Student: The target is the Rap1a immunity protein domain-containing protein from Kiloniella.

Target sequence: MKYCIALIFVFFCSKAFSTEINNGNELYHACNTEQEDCDRHIQAVYDTLEYRELICPPRSVTSKEVRDILVKKLSENPKTRHKPSIELLMGWLLKLFPCQ

Starting minibinder: MKIQLTENLELEAGIEEIDGKEYMVLTLRYLKTGEEKVFYATSGEELEDYALEAAEFYEEKSGEEIDLEELAMAFMAAFVYFLIIVNKYEKANQ

Here is the predicted structure of the unmutated complex.
């Protein structure tokens, strides 16, 4: 049976994502100090939404532009940053890049 | 993952393995009584119906209506969390 291998992969991936950034305050801090963690977190949410066709960004939009917009949203909304980071990012991305 | 929907309503998202399949498990909890409603899903297709059921649950327990758009957004956020954890859109980047 091979499911020991499958369990290892699932466990490893879950652990790597969930340990550093959970809310908007933590994300904002990472975006100011740990740029790789910031980019990875934002990209995971963005790619998931785009792959599932929940957002429809124009082809001309770059990852840098998206990151800069989202970091600006974090800076402008300190009272809501305590909310889960995924909820904040998703709410902003859905409004920025709606699908028809 | 936990999302506070109202002062008295909490949505908790988790992952359970049942018979070798991974499910998103959503627990809606009315905090005044501890009463819960649990939803199981493997796809996003169920979420709209679940959001409607959640609104009915809250209205029945609290006597108040809840913003259905905010409720749907919370269920969608929970689904995105599930997809990232289970489907490896974080990519581990091999």
């Amino acid at each position: 049976m091979k499911y020991c291998i499958a369990l290892i992969f699932v466990f490893f991936c879950s652990k790597a994502f969930s340990t550093e950034i959970n809310n908007g305050n933590e994300l904002y801090h990472a975006c100011n100090t740990e740029q790789e963690d910031c980019d990875r977190h934002i990209q995971a949410v963005y790619d998931t939404l785009e792959y599932r066709e929940l957002i429809c960004p124009p082809r001309s939009v770059t990852s840098k532009e998206v990151r800069d917009i989202l970091v600006k949203k974090l800076s402008e909304n300190p009272k809501t940053r305590h909310k889960p980071s995924i909820e904040l990012l998703m709410g902003w991305l859905l409004k920025l890049f709606p699908c028809q | 993952m936990k999302i506070q929907l109202t002062e008295n309503l909490e949505l908790e998202a988790g992952i359970e393995e049942i018979d070798g399949k991974e499910y998103m498990v959503l627990t809606l909890r009315y905090l005044k009584t501890g009463e819960e409603k649990v939803f199981y899903a493997t796809s996003g297709e169920e979420l709209e119906d679940y959001a409607l059921e959640a609104a009915e649950f809250y209205e029945e327990k609290s006597g108040e209506e809840i913003d259905l758009e905010e409720l749907a957004m919370a269920f969608m956020a929970a689904f995105v969390y599930f997809l990232i954890i289970v489907n490896k859109y974080e990519k581990a980047n091999q």

All structures and binding effects here are predicted by computer, not measured in a laboratory.

Binder Ile3, in the first strand, only grazes target Pro84 and Glu87. Would Ile3→Leu be a predicted gain or loss for binding?

Tutor: A loss, so the starting design remains the reference. The variant has no reliable pose on the target. Leucine is the same size but branches differently, and such faint contacts don't explain why that matters.

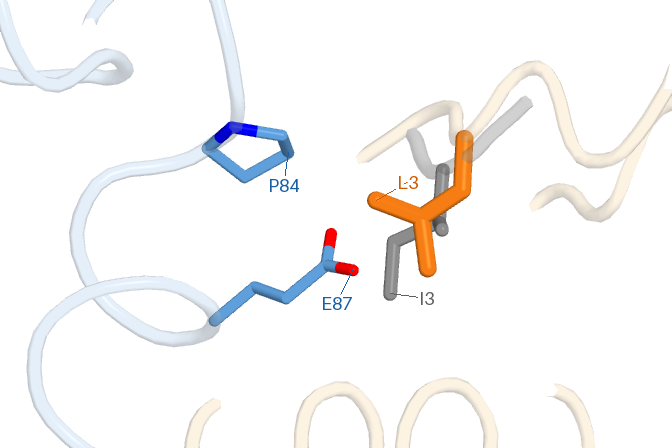
Ile3→Leu near target Pro84 and Glu87, with the old side chain gray, the new one orange and target residues blue. Each close-up shows one of several predicted models, with close polar atoms joined by dashes; the text goes by what most predictions agree on, which may be fewer bonds.

Student: Ala77, in the binder's second helix, rests against target Glu87 and Met90. What's the predicted effect of Ala77→Asn?

Tutor: Negative, and strongly so. The binder no longer settles convincingly on the target. Alanine lets a helix lie close to its partner, whereas asparagine probably crowds the spot and brings an amide that needs hydrogen-bond partners.

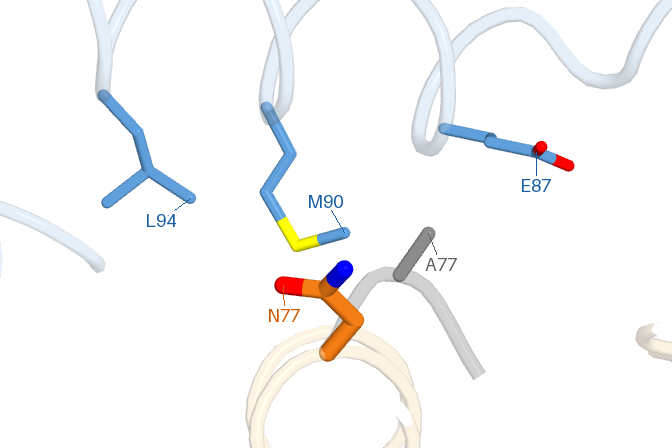
Ala77→Asn with target Glu87, Met90 and Leu94.

Student: Next door, binder Met76 lies against target Leu54 and Met90. Tell me whether Met76→Phe affects binding.

Tutor: It seems to: predicted binding weakens sharply, and the placement becomes uncertain. Both residues are hydrophobic, but methionine can bend around its neighbours in a way that a rigid ring probably cannot.

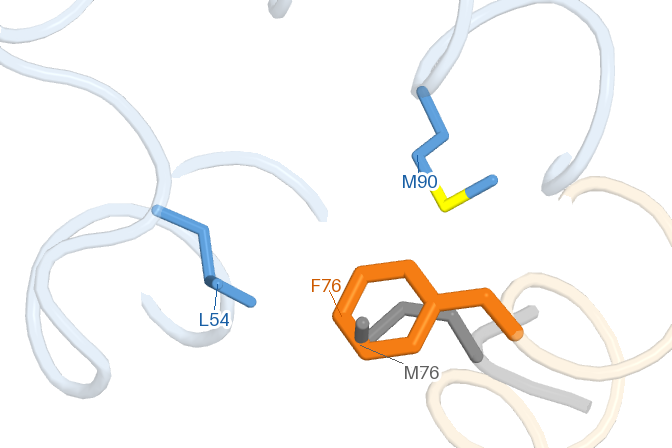
Met76→Phe with target Leu54 and Met90.

Student: Further along that helix, binder Ile84 contacts target Phe17, Ala44 and Val45. Would Ile84→Phe be a gain or a loss?

Tutor: A large predicted loss, with no dependable pose. A nonpolar patch suits either residue chemically, so I suspect the ring is too bulky or the wrong shape.

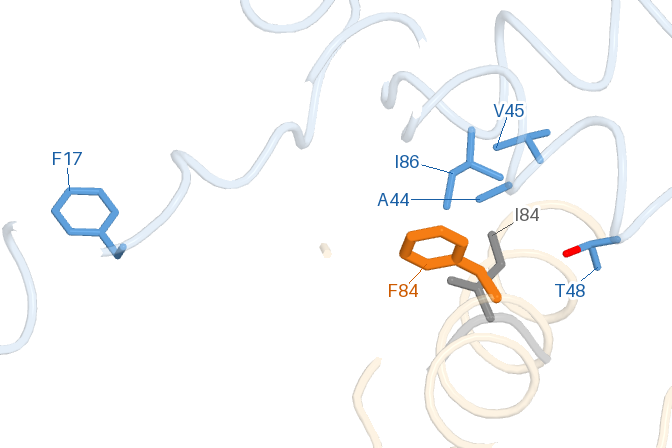
Ile84→Phe with target Phe17, Ala44, Val45, Thr48 and Ile86.

Student: And the effect of Ile84→Met, facing that same patch?

Tutor: Negative in the prediction, though less so than phenylalanine. Again the pose is unresolved. Flexibility may ease the crowding without reproducing isoleucine's compact, branched shape.

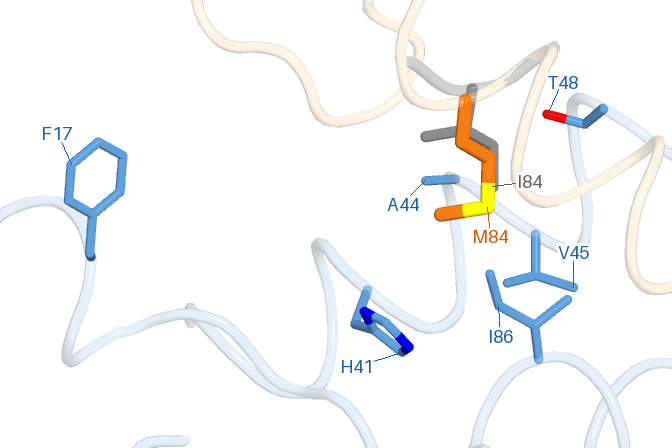
Ile84→Met with target Phe17, His41, Ala44, Val45, Thr48 and Ile86.

Student: Does Ile84→Tyr affect binding at that patch?

Tutor: It appears to: computed binding is much weaker, and no clear arrangement emerges. Phenylalanine does badly without a hydroxyl, so the ring itself is the likelier problem.

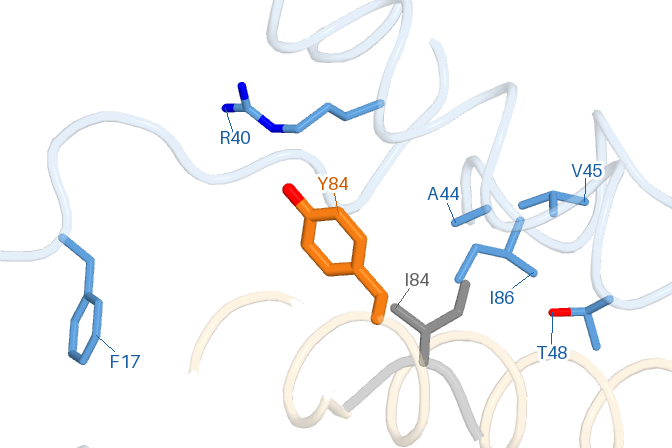
Ile84→Tyr with target Phe17, Arg40, Ala44, Val45, Thr48 and Ile86.

Student: Back to binder Met76, against target Leu54 and Met90. Is Met76→Trp a gain or a loss?

Tutor: A heavy predicted loss, leaving the binder without a trustworthy position. Both aromatics fare poorly here, suggesting that the space accommodates a slim chain better than a broad ring.

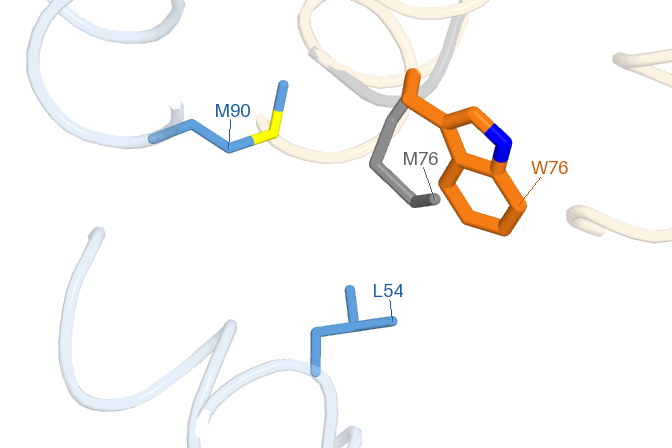
Met76→Trp with target Leu54 and Met90.

Student: Binder Ile3 still just brushes target Pro84 and Glu87. What does Ile3→Gly do to predicted binding?

Tutor: Positive, by a wide margin, and this variant becomes the reference. Gly3 itself only skims target His82, Lys83 and Pro84, but the pose shifts. Binder Met1 now packs against target Ile86, binder Lys2 forms a hydrogen bond involving backbone with target Asn22, and binder Gln4 bonds backbone to backbone with target His82. Removing the side chain probably lets the strand approach closely enough for its neighbours to engage.

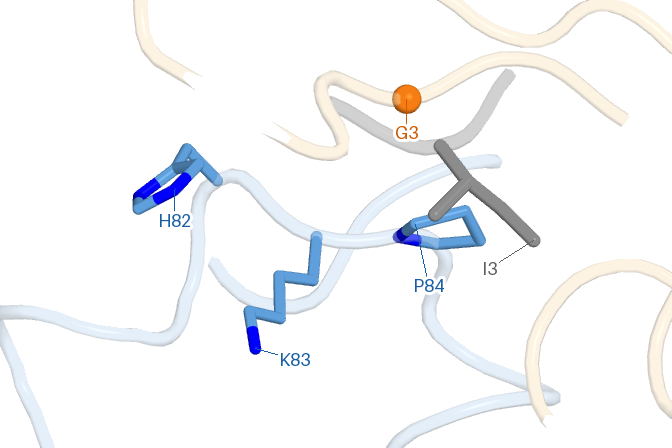
Ile3→Gly with target His82, Lys83 and Pro84, the old binder laid onto the new pose.

Student: Binder Leu83, in the second helix, leans on target Thr48 and Arg52. Tell me whether Leu83→Gln affects binding.

Tutor: It doesn't appear to: the prediction is about level, and the reference keeps leucine. Glutamine retains the Arg52 contact but gives up Thr48. Beside a charged residue, a polar side chain of similar length may serve about as well.

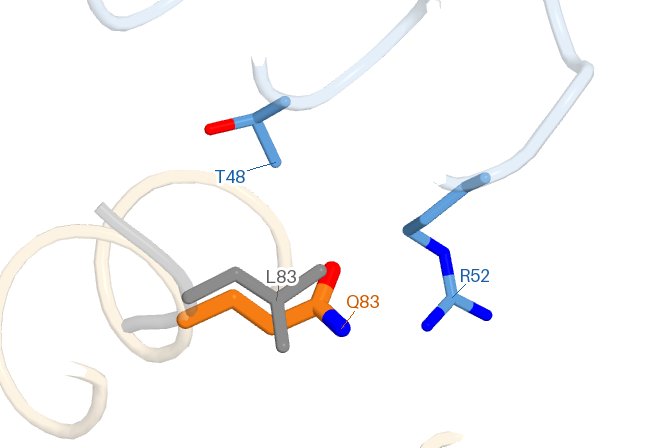
Leu83→Gln with target Thr48 and Arg52.

Student: In this reference, binder Ala77 sits against target Ile86 and Glu87. Would Ala77→Thr be a gain or a loss?

Tutor: A large loss is predicted, and the pose becomes unreliable. Threonine branches right beside the backbone, which is awkward in a helix. As with asparagine, there may simply be too little room.

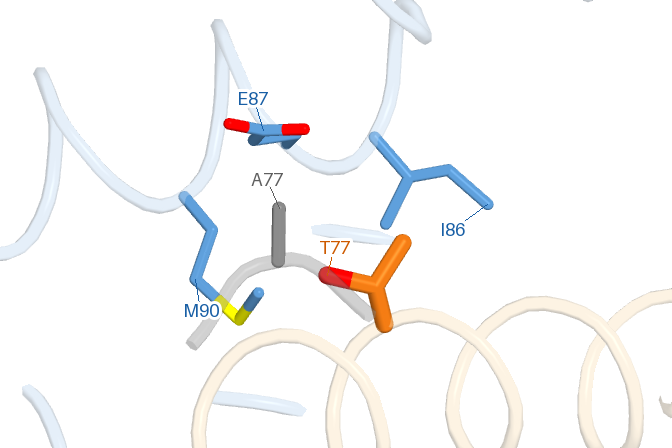
Ala77→Thr with target Ile86, Glu87 and Met90.

Student: A helical turn earlier, binder Ala74 makes glancing contact with target Glu87. What's the effect of Ala74→Ser?

Tutor: Negative, as modelled. The binder moves, bringing Ser74 against target Phe9. Binder Glu22 gains a salt bridge to target Arg52, and binder Val80 reaches target Leu49 and Met90. However, binder Met1 leaves target Pro84 and Ile86, and binder Lys2 loses its hydrogen bond to target Asn22. Those strand contacts seem to be worth more than their replacements.

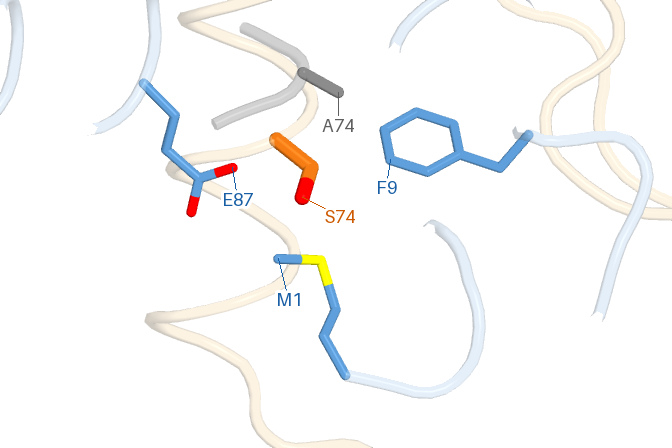
Ala74→Ser with target Met1, Phe9 and Glu87, the old binder laid onto the new pose.

Student: Gly44, in the binder's first helix, has no lasting contact with the target. Does Gly44→Ile affect binding?

Tutor: It seems to: predicted binding improves, and this becomes the reference, carrying Gly3 and Ile44. Isoleucine makes no consistent target contact either, so the contacts don't explain the gain. Replacing a flexible glycine might steady the binder's helix, but that is conjecture.

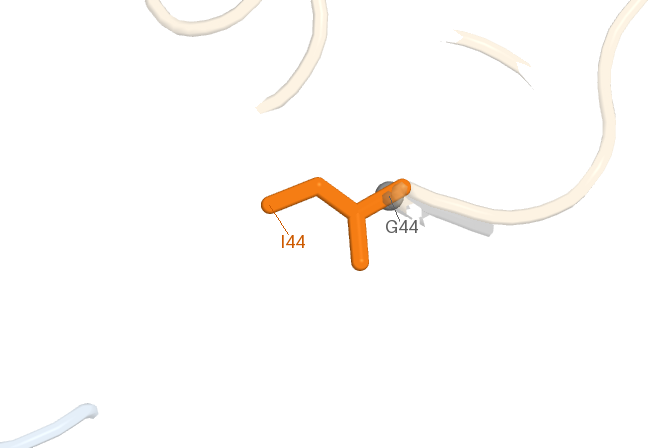
Gly44→Ile, with no target residue close enough to be drawn.

Student: Binder Gly3 lightly touches target His82, Lys83 and Pro84. Would Gly3→Asp be a gain or a loss?

Tutor: A predicted loss. Aspartate forms a salt bridge with target Lys83 and packs against Pro84, but also sits near the like charge of Glu87. The pose shifts, and binder Ile44 and Ile84 pick up target Leu54 and Thr48, respectively. Meanwhile, binder Met1 and Lys2 lose their hydrogen bonds to target Asn22, and Met1 leaves target Ile86. Taken with isoleucine and leucine, this suggests that a side chain here hinders the strand's fit.

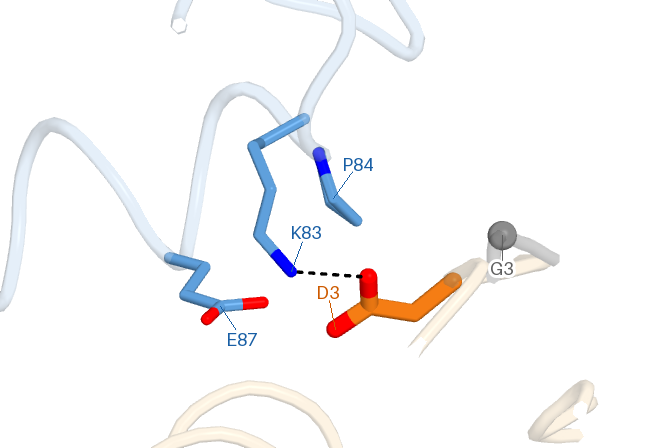
Gly3→Asp with target Lys83, Pro84 and Glu87, the old binder laid onto the new pose.

Student: Lys91, in a binder loop, lies against target Asp47 and forms salt bridges with it and Glu50. What's the effect of Lys91→Val?

Tutor: Neutral, in the prediction, so lysine stays. Valine holds no stable contact with the target. Exposed salt bridges often contribute little because water competes for the charges, which may be the case here.

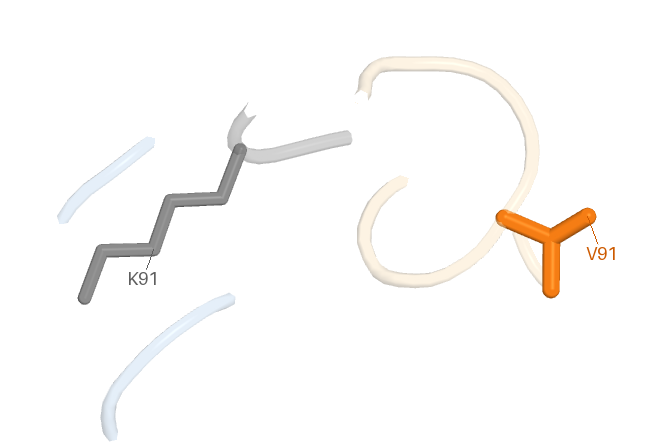
Lys91→Val, the old binder laid onto the new pose, with no target residue close enough to be drawn.

Student: Returning to binder Ala77, against target Ile86 and Glu87, tell me whether Ala77→Leu affects binding.

Tutor: It seems to: expected binding drops steeply, and no credible pose remains. Leucine is nonpolar and comfortable in helices, yet it suffers as asparagine and threonine do. That points to size as the shared problem.

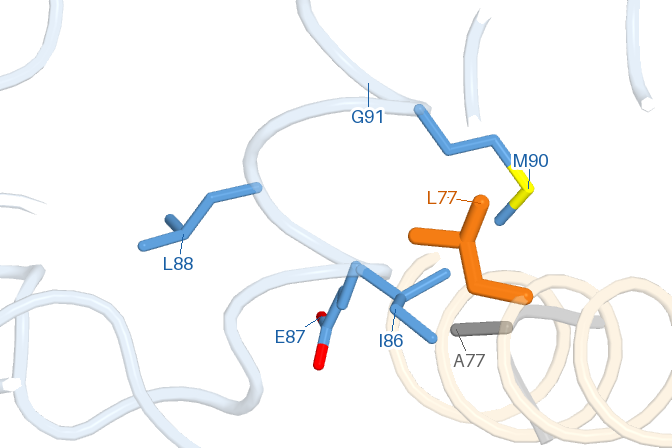
Ala77→Leu with target Ile86, Glu87, Leu88, Met90 and Gly91, the variant laid onto the earlier design's pose.

Student: Binder Tyr81, in the second helix, rests on target Ile86. Would Tyr81→Arg be a gain or a loss?

Tutor: A large predicted loss. Arginine still touches Ile86, but the binder shifts. Binder Ile44 reaches target Leu54, while binder Met1 trades its hydrogen bond with target Asn22 for simple packing and leaves target Pro84 and Ile86. The tyrosine ring probably covers that hydrophobic residue better than a flexible, charged chain does.

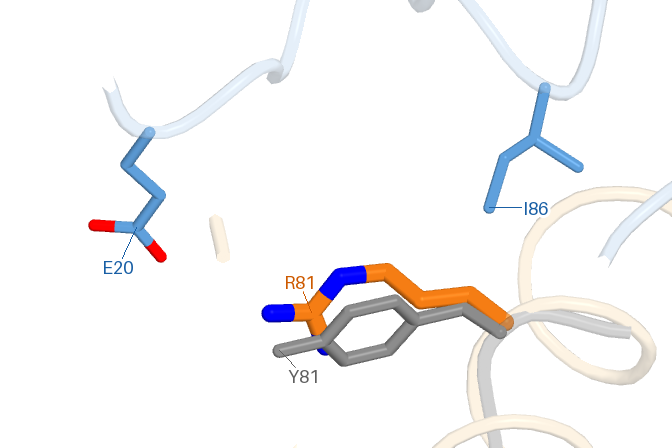
Tyr81→Arg with target Glu20 and Ile86.

Student: Binder Glu70, in the same helix, forms a salt bridge with target Lys83 but lies near the like-charged Glu87. What's the predicted effect of Glu70→Val?

Tutor: Strongly negative, with the placement left in doubt. The attraction to Lys83 may outweigh any repulsion from Glu87. Valine also suits helices less well, and this variant cannot separate those explanations.

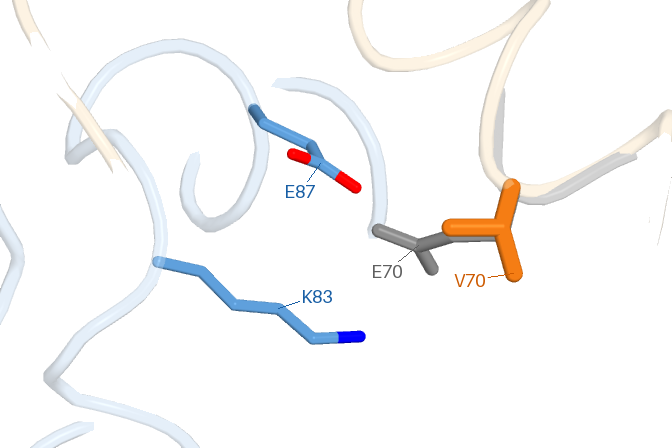
Glu70→Val with target Lys83 and Glu87.

Student: Which design is best overall?

Tutor: The one carrying Ile3→Gly and Gly44→Ile. It is predicted to bind far better than the start, with a confidently modelled interface.

Its sequence: MKGQLTENLELEAGIEEIDGKEYMVLTLRYLKTGEEKVFYATSIEELEDYALEAAEFYEEKSGEEIDLEELAMAFMAAFVYFLIIVNKYEKANQ

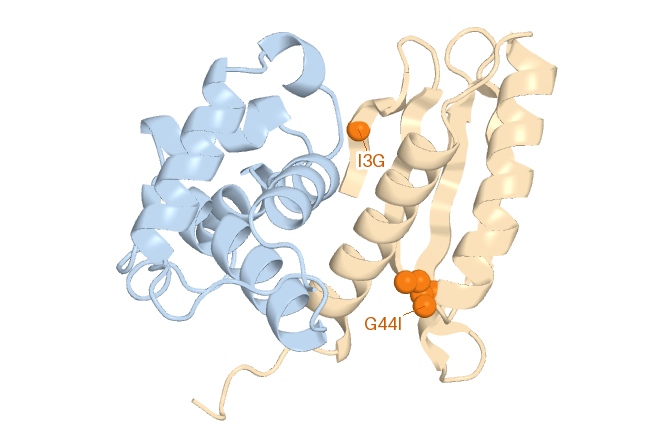
The final complex, with the target pale blue, the binder pale orange and the positions changed from the start shown as orange spheres.

Student: So what does this target want from a binder?

Tutor: The predictions favor a close-fitting, mostly nonpolar helix face. Binder Met73 and Met76 cover target Met90, binder Ala77, Val80 and Tyr81 gather around target Ile86, and binder Ile84 meets target Ala44 and Val45. Among the residues tried, the preferences are flexible methionine at 76, alanine at 74 and 77, tyrosine at 81 and branched isoleucine at 84.

Beside that helix, they favor glycine at binder position 3, with its neighbours hydrogen bonding to target Asn22 and His82, and glutamate at 70 facing target Lys83. Isoleucine at 44 helps without steady target contact, while binder positions 83 and 91 tolerate the replacements tried.

They argue against rings at 76 or 84, added bulk at 77, and new contacts that come at the cost of the first strand's hold on the target.